The target is BrxB, a protein of the BREX phage defense system of Bacillus cereus.

Target sequence: MRRINERLDEILPKITDASFRENKGLGNEIGFYIFDYDPKYEMLVREHIVYMQERLKNDSSLHIREFDLYEVMLEILEEKGYLQKNIDMEQKKGSDFILNATRKALRLTSNNDLVVQYITDRVQPNDIVFLTGVGKVFPIIRSHTILNNLHKAVDNVPLVMFFPGTYDGLELVLFGEIKDDNYYRAFQLIDK

The site combines helices and loops, with hydrophobic patches bordered by charged side chains. The starting design, an 85-residue minibinder, meets it mainly through helices 3 and 4.

Starting binder: MMTKKEFEKKKKKVVKDFKKILSKYDKKGVIDLEDFNEAIELLKNSKNEDEFGEAVYKIKLLLIKKSKNILESIILTDELWKVAE

Predicted starting complex, target first:
């Protein structure tokens, strides 16, 4: 088991390597990557993401485009007028009802997934997409669901999901305790 | 890497803010504050960044397991997350 700092320090060299970015331009299946980490390191991982964004701030050839799934979800629900409505409705009808209603409002089970649309509308050619906030949006947005939907829609830039839990190349286990179904079309960004 | 002095200062602020936020959501009926007392004590008594991180994550797991409202608990989680950053 490698130390978290060693794994974090390898991210920037890997994503800035020309061979990493060349793969995204070759017409092959897009590189979706998972950086899984012990949830106790959430703050350290957050700090490192900020550091990497600052290091690339003036780089004209590569941009880290971060989407915090909580912020995306909140913006969509607020724009559509559903956020306060669904908060109020949960108090009246309970959590099971609101889970389904909110997933439907976001269109998570359709080809018109609003979270995916939000992301595809904003991605630029020289981006590397960072997905964050995975632990904040459970159970509304499931990790394997969003990865499957994005895989269909984002074909021109690499994507890294920062996942607080474990990924073994097949199974996603959020927080090391919550099985989030299988997703086999991603690579580990940095070996454990 | 924070110095010990920086860590203790951050910890004191985070503990204060967590207690304030959790109390707010207890009053709203989203959580029962008593469910979080042990995890808050672990946070207060943490000696380094690793123990602090473990205590923060115990609080997040409790939010998943014990919250009475999904949407408000997600908002609560983000509030706590932003304080801990």
């Amino acid at each position: 088991m490698r130390r978290i700092n060693e794994r974090l320090d390898e991210i920037l060299p890997k994503i800035t390597d020309a061979s990493f970015r060349e793969n995204k331009g070759l017409g092959n299946e897009i590189g979706f990557y998972i950086f899984d980490y012990d949830p106790k390191y959430e703050m350290l991982v957050r700090e490192h993401i900020v550091y990497m964004q600052e290091r690339l701030k003036n780089d004209s050839s590569l941009h880290i485009r971060e989407f915090d799934l909580y912020e995306v979800m909140l913006e969509i629900l607020e724009e559509k007028g559903y956020l306060q409505k669904n908060i109020d409705m949960e108090q009246k009808k309970g959590s099971d009802f609101i889970l389904n209603a909110t997933r439907k409002a976001l269109r998570l089970t359709s080809n018109n997934d609003l979270v995916v649309q939000y992301i595809t509308d904003r991605v630029q050619p020289n981006d590397i997409v960072f997905l964050t906030g995975v632990g904040k949006v459970f159970p509304i947005i499931r990790s394997h669901t969003i990865l499957n939907n994005l895989h269909k829609a984002v074909d021109n830039v690499p994507l890294v999901m920062f996942f607080p839990g474990t990924y073994d190349g097949l199974e996603l286990v959020l927080f090391g305790e919550i099985k989030d179904d299988n997703y086999y079309r991603a690579f580990q960004l940095i070996d454990k | 890497m924070m110095t010990k002095k920086e860590f203790e200062k951050k910890k004191k602020k985070v503990v204060k803010d967590f207690k304030k936020i959790l109390s707010k959501y207890d009053k709203k009926g989203v959580i029962d504050l008593e469910d979080f007392n042990e995890a808050i004590e672990l946070l207060k008594n943490s000696k380094n960044e690793d123990e602090f991180g473990e205590a923060v994550y115990k609080i997040k797991l409790l939010l998943i397991k014990k919250s009475k409202n999904i949407l408000e608990s997600i908002i609560l989680t983000d509030e706590l997350w932003k304080v801990a950053e």

Nothing here rests on measurement: structures and binding effects alike are predicted. Each mutant is built on the baseline, meaning the best design so far, and compared with it.

### Mutant 1

The edit is Ile64 to Lys in binder helix 3, where the isoleucine rests against target Phe138, Phe175 and Ile178. For this binder, the edit is predicted to help binding, and it enters the baseline.

The lysine keeps the Phe175 and Ile178 contacts and hydrogen bonds to the target backbone at Gly135, Lys136 and Phe138. Its methylenes probably preserve some packing while its amine reaches carbonyls that isoleucine cannot bond to.

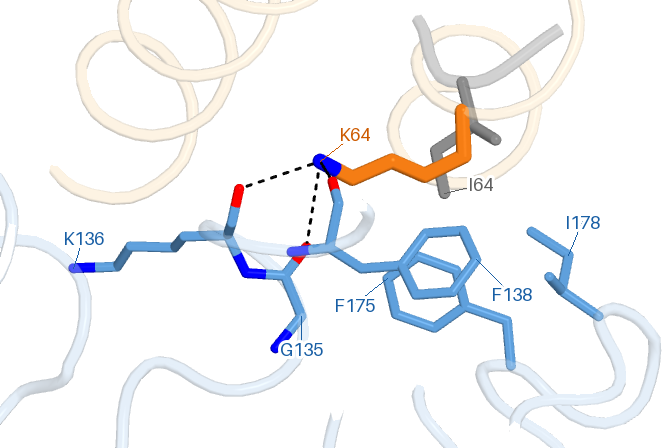
Ile64 to Lys, with the old side chain gray, the new one orange, and target Gly135, Lys136, Phe138, Phe175 and Ile178 blue. Dashes in these pictures mark polar contacts in a single prediction; only those that persist from model to model count as bonds in the text.

### Mutant 2

Met2 to Phe comes with Lys28 to Tyr. The old residues only graze target Met43 and Gln91, respectively. The binder bearing both is predicted to engage the target far less tightly than the baseline does.

Phe2 finds no lasting partner, and Tyr28 still only brushes Gln91. Elsewhere, binder Trp81 loses a hydrogen bond to target Glu42, but the contacts do not explain so large a drop.

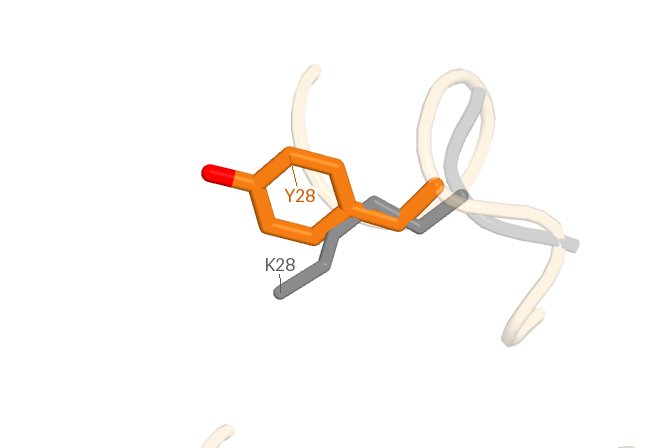
Lys28 to Tyr, with no target residue near enough to draw.

### Mutant 3

Lys10 to Tyr changes a helix 1 residue lying against target Met43. In the model, the edit appears inconsequential for binding and is not kept. Tyrosine touches the same methionine, so the ring may simply substitute for lysine's aliphatic stem.

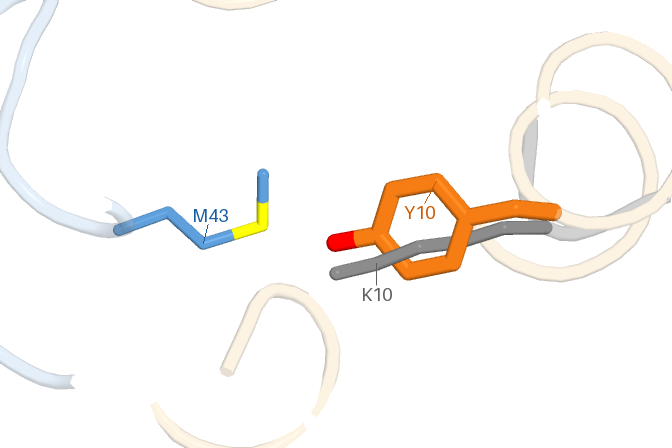
Lys10 to Tyr beside target Met43.

### Mutant 4

Tyr57 to Asn is paired with Lys64 to Leu. Tyr57 touches target Pro39 and Phe175 and hydrogen bonds to the latter's backbone, while Lys64 makes its own backbone bonds. For this pair, predicted binding is steady, and the baseline stands.

Asn57 retains only Pro39, and Leu64 only Phe175. Losing the lysine's bonds might be offset by the smaller residue at 57, or by a new salt bridge from binder Glu85 to target Arg46.

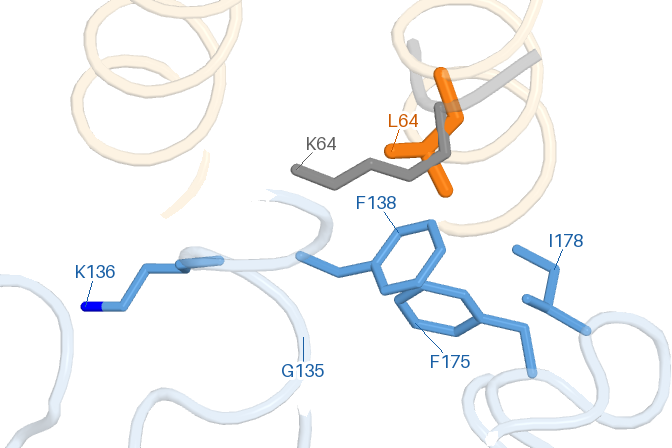
Lys64 to Leu among target Gly135, Lys136, Phe138, Phe175 and Ile178.

### Mutant 5

Met2 to Ile and Lys47 to Ala both fall in binder loops. Met2 skims target Met43, and Lys47 has no regular partner. Introduced into the baseline, they produce no net change in computed binding and are dropped. Neither new residue holds a target contact, which likely explains the indifference.

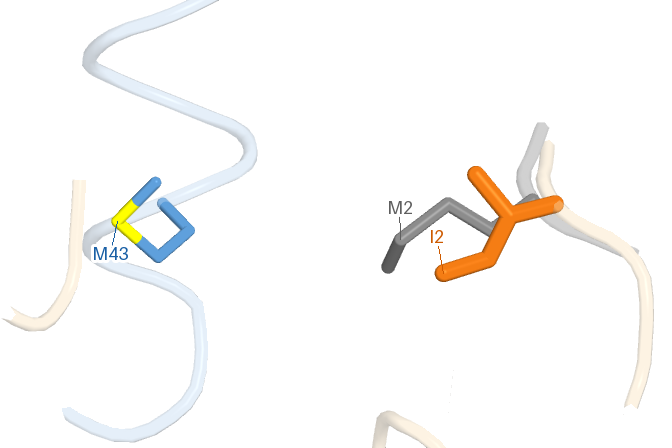
Met2 to Ile near target Met43.

### Mutant 6

The edits are Lys65 to Arg in helix 3 and Trp81 to Tyr in helix 4. Lys65 forms a salt bridge with target Glu177. Trp81 hydrogen bonds to target Glu42 and also touches Gly135, Lys136 and Phe175. Together, the edits are expected to help binding, and both are carried forward.

Arg65 keeps the salt bridge and adds packing against Glu177, while Tyr81 touches just Glu42 and Lys136. The broad guanidinium may cover the glutamate better, or the smaller ring may fit more easily, but neither edit is tested alone.

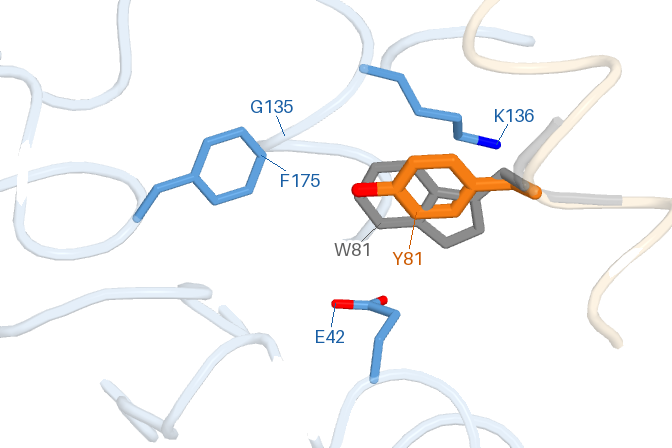
Trp81 to Tyr with target Glu42, Gly135, Lys136 and Phe175.

### Mutant 7

Glu72 to Leu alters a helix 4 residue that leans on target Ile87. The modelled mutant engages the target about as tightly as the baseline does, so Glu72 stays. Leucine meets the same isoleucine, and a greasier side chain seems to add little there.

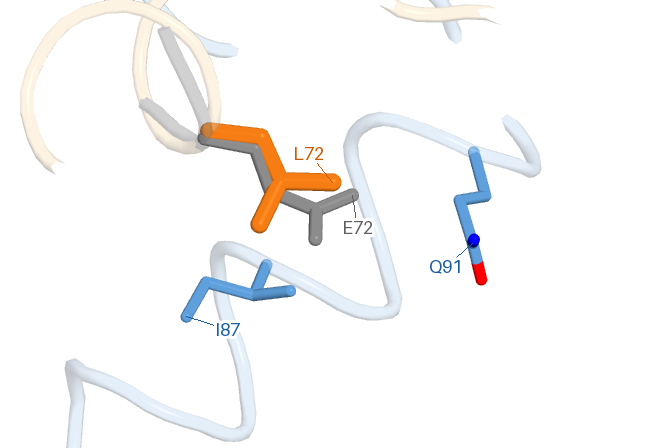
Glu72 to Leu near target Ile87 and Gln91.

### Mutant 8

Ile70 to Leu now accompanies Glu72 to Leu. Glu72 touches target Ile87, while Ile70, at the start of helix 4, sits against target Ser95, Leu99, Pro139 and Ile140 and bonds through its backbone to Glu90. The pair appears inconsequential for predicted binding and is not adopted.

Leu70 keeps those partners, now meeting Ser95 through a backbone hydrogen bond, and Leu72 stays on Ile87. The two isomers probably fill the patch around binder position 70 similarly.

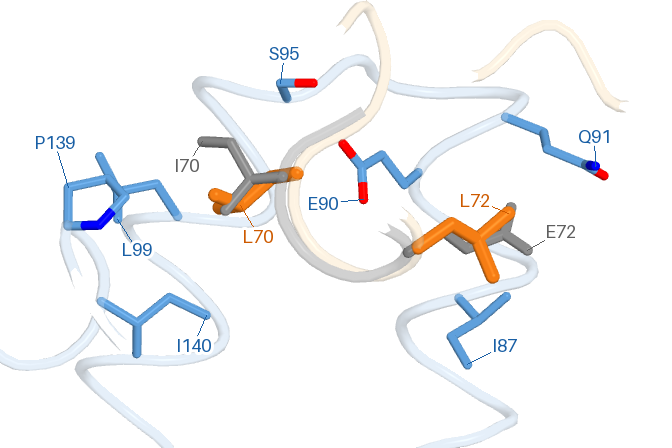
Ile70 to Leu and Glu72 to Leu with target Ile87, Glu90, Ser95, Leu99, Pro139 and Ile140.

### Mutant 9

Tyr57 to Val is combined with Ile70 to Leu. The tyrosine spans target Pro39 and Phe175, and the isoleucine occupies the patch around target Leu99. In the prediction, these edits render the binder slightly stickier toward the target, and both join the baseline.

Val57 touches target Pro39 and Lys40, and binder Asp50 gains a salt bridge to Lys40. Leu70 keeps its predecessor's partners except Ser95. A compact residue at 57 may let helix 3 settle toward Lys40, though the small gain belongs to the pair.

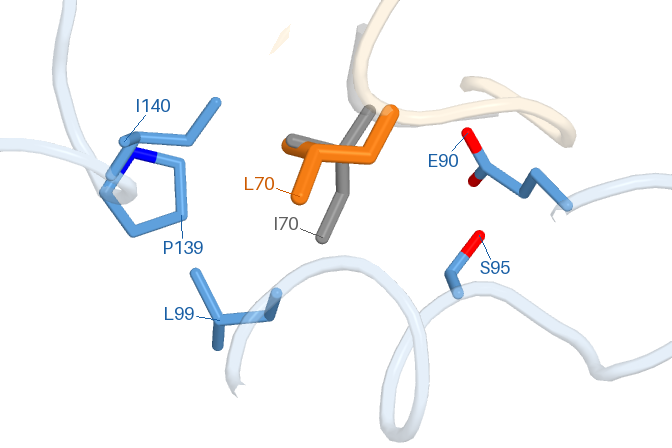
Ile70 to Leu with target Glu90, Ser95, Leu99, Pro139 and Ile140.

### Mutant 10

Asn69 to Ser, in the loop before helix 4, comes with Glu72 to Leu. The old residues contact target Glu90 and Ile87, respectively. For this combination, computed binding is lower, and it is discarded.

Ser69 hydrogen bonds to Glu90, and Leu72 remains on Ile87. Binder Tyr25, Lys28 and Val30 gain contacts nearby, while Asp50 and Val57 lose target Lys40, suggesting that the binder tips toward one end of the site.

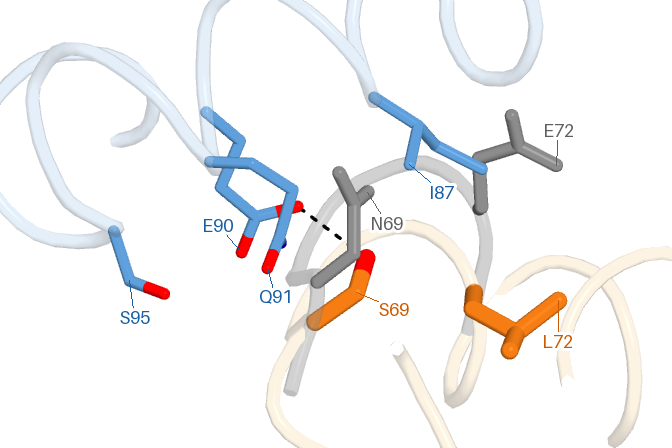
Asn69 to Ser and Glu72 to Leu with target Ile87, Glu90, Gln91 and Ser95.

### Mutant 11

The edits are Leu70 to Tyr and Glu72 to Val. Leu70 nestles against target Leu99, Pro139 and Ile140, and Glu72 against target Ile87. Introduced into the baseline, they produce a large loss in predicted binding.

The new tyrosine picks up target Ser95 but loses Ile140. Val72 keeps Ile87, but neighboring binder Leu71 loses it. The ring may be too bulky, or valine's poor helix propensity may unsettle this turn, and the two effects cannot be separated.

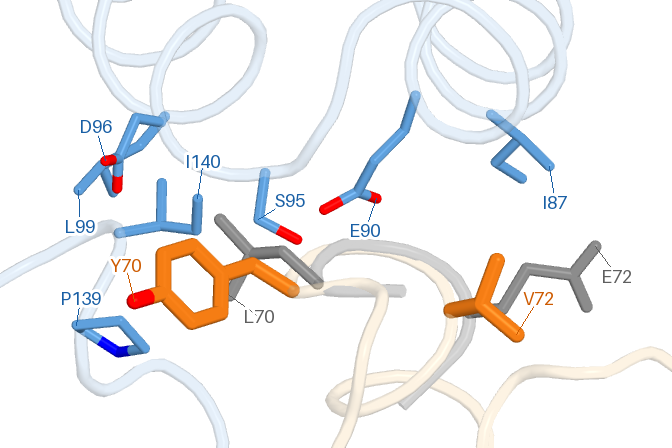
Leu70 to Tyr and Glu72 to Val with target Ile87, Glu90, Ser95, Leu99, Pro139 and Ile140.

### Mutant 12

Lys10 to Tyr returns on the current baseline, where the lysine again touches target Met43. For this binder, the edit is modelled as binding-neutral and is left out. Tyrosine keeps the contact, which apparently accepts either side chain.

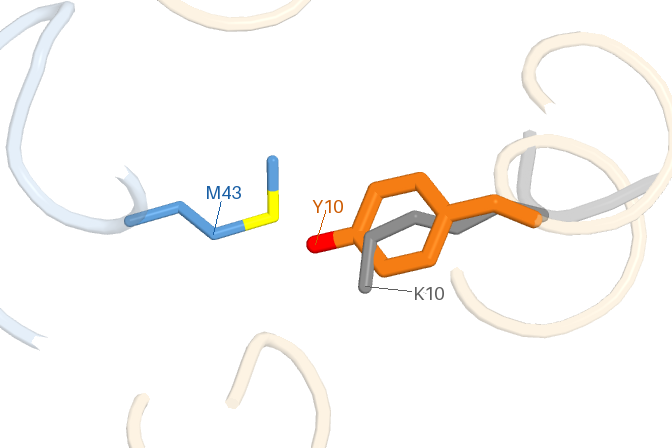
Lys10 to Tyr next to target Met43.

### Mutant 13

Lys60 to Leu in helix 3 is joined by Thr77 to Gln in helix 4. Lys60 lies on target Phe175, and Thr77 on target Lys136. This mutant is expected to engage the target less tightly than the baseline does.

Leu60 hardly reaches Phe175, while Gln77 keeps Lys136 and bonds to the backbone of target Gly135. Weaker packing could be responsible, as could crowding near binder Lys64, which also bonds to Gly135. An added hydrogen bond does not guarantee a gain.

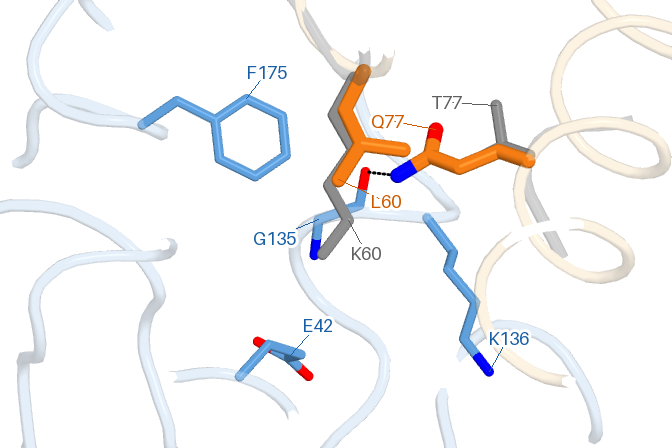
Thr77 to Gln and Lys60 to Leu with target Glu42, Gly135, Lys136 and Phe175.

### Mutant 14

Asn69 to Ser is now made alone, replacing the side chain that rests on target Glu90. It appears inconsequential for computed binding, so Asn69 stays.

Serine again hydrogen bonds to Glu90, perhaps an even trade for the lost packing. Since Glu72 to Leu is also neutral alone, albeit on an earlier baseline, the loss in mutant 10 may arise from combining them.

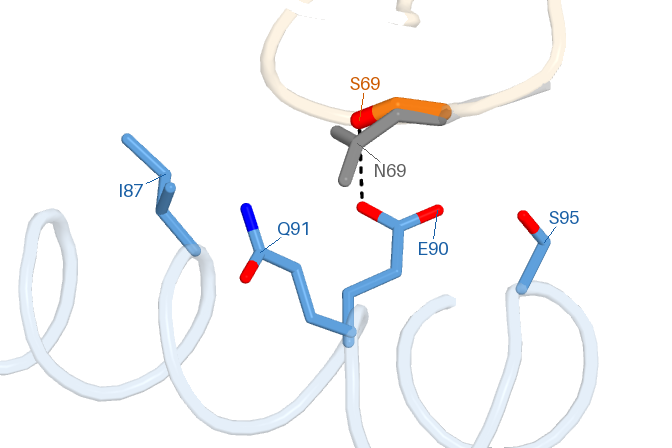
Asn69 to Ser near target Ile87, Glu90, Gln91 and Ser95.

### Mutant 15

Lys60 to Ile accompanies Lys64 to Leu. Lys60 touches target Phe175, while Lys64 touches target Ile178 and bonds to the backbone of Gly135, Lys136 and Phe138. As modelled, the edits render the binder no more or less sticky toward the target, and both lysines stay.

Both new side chains lie against Phe175. Hydrophobic packing there plausibly makes up for the missing hydrogen bonds, so lysine is not the only workable choice at 64.

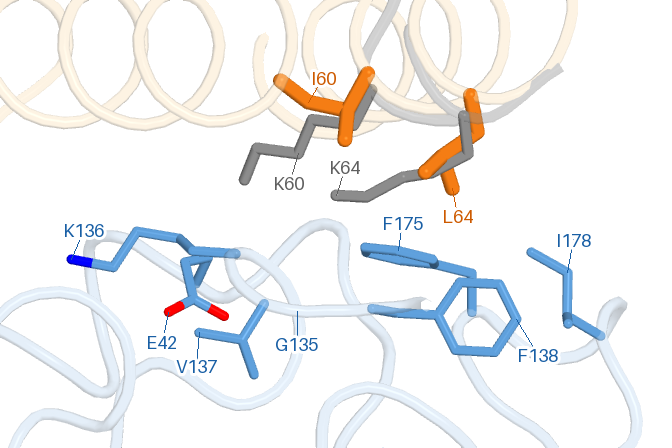
Lys64 to Leu and Lys60 to Ile with target Gly135, Lys136, Phe138, Phe175 and Ile178.

### Mutant 16

Lys19 to Glu reverses the charge of a helix 1 residue with no persistent target contact. For this edit, predicted binding is steady, and the baseline is unchanged. The glutamate has no partner either, and is probably too distant for its charge to matter.

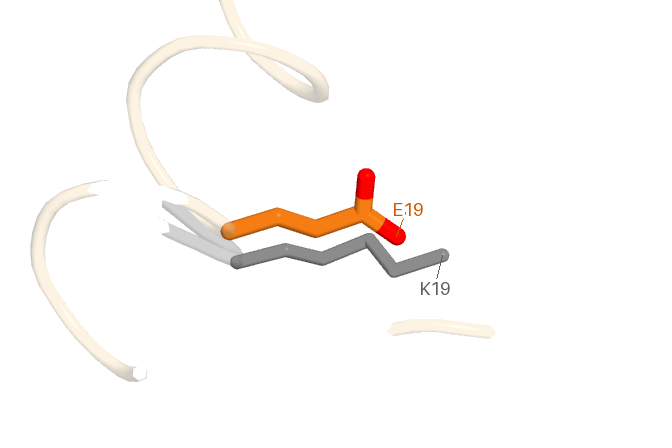
Lys19 to Glu, with no target residue close enough to show.

### Mutant 17

Val57 to Phe replaces the side chain touching target Pro39 and Lys40. Introduced into the baseline, it produces a loss in predicted binding.

Like the original tyrosine, the ring contacts target Pro39 and Phe175. Binder Asp50 loses its salt bridge to Lys40, and binder Lys60 loses Phe175. This supports the idea that a ring at 57 hinders the seating of helix 3.

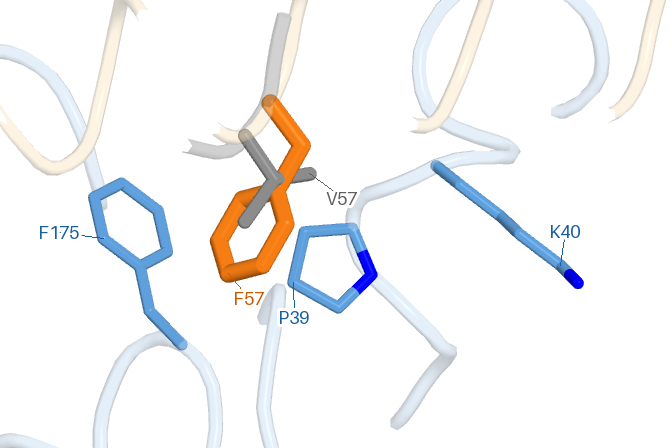
Val57 to Phe with target Pro39, Lys40 and Phe175.

### What the target wants

The best design is mutant 9, which carries Tyr57 to Val, Ile64 to Lys, Lys65 to Arg, Ile70 to Leu and Trp81 to Tyr. It is predicted to bind far better than the start, and its interface is modelled with confidence.

Final binder: MMTKKEFEKKKKKVVKDFKKILSKYDKKGVIDLEDFNEAIELLKNSKNEDEFGEAVVKIKLLLKRKSKNLLESIILTDELYKVAE

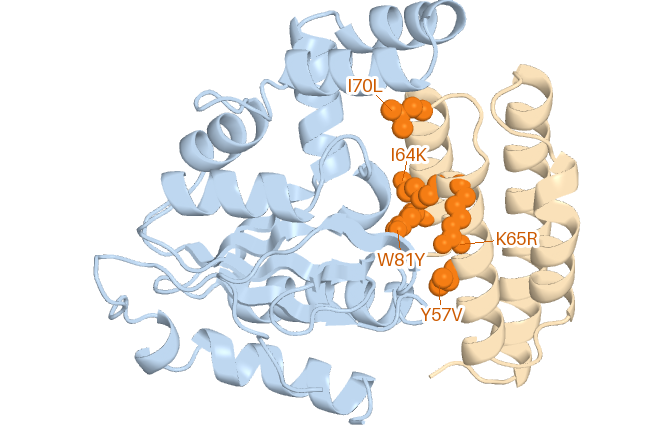
The final complex, with the target pale blue, the binder pale orange and side chains that differ from the start as orange spheres.

On binder helix 3, the predictions favor a compact residue at 57, with Asp50 and Glu54 pairing with target Lys40, and Lys60 and Leu61 covering target Phe175. At 64 they prefer lysine to isoleucine, probably for its bonds to the target backbone, although leucine is tolerated in two paired edits. Arg65, facing target Glu177, is favored jointly with Tyr81.

On helix 4, they favor aliphatic isoleucine or leucine at 70 against target Leu99, Pro139 and Ile140. Binder Leu71 and Ile74 extend the hydrophobic face, and Asp78 and Lys82 form salt bridges with target Lys136 and Glu71, though none of these four binder positions is varied.

The predictions argue against phenylalanine at 57 and against four binder pairs: Tyr70 with Val72 and Phe2 with Tyr28 most strongly, then Ser69 with Leu72 and Leu60 with Gln77. The edits tried at peripheral positions 10, 19 and 47 offer no predicted gain.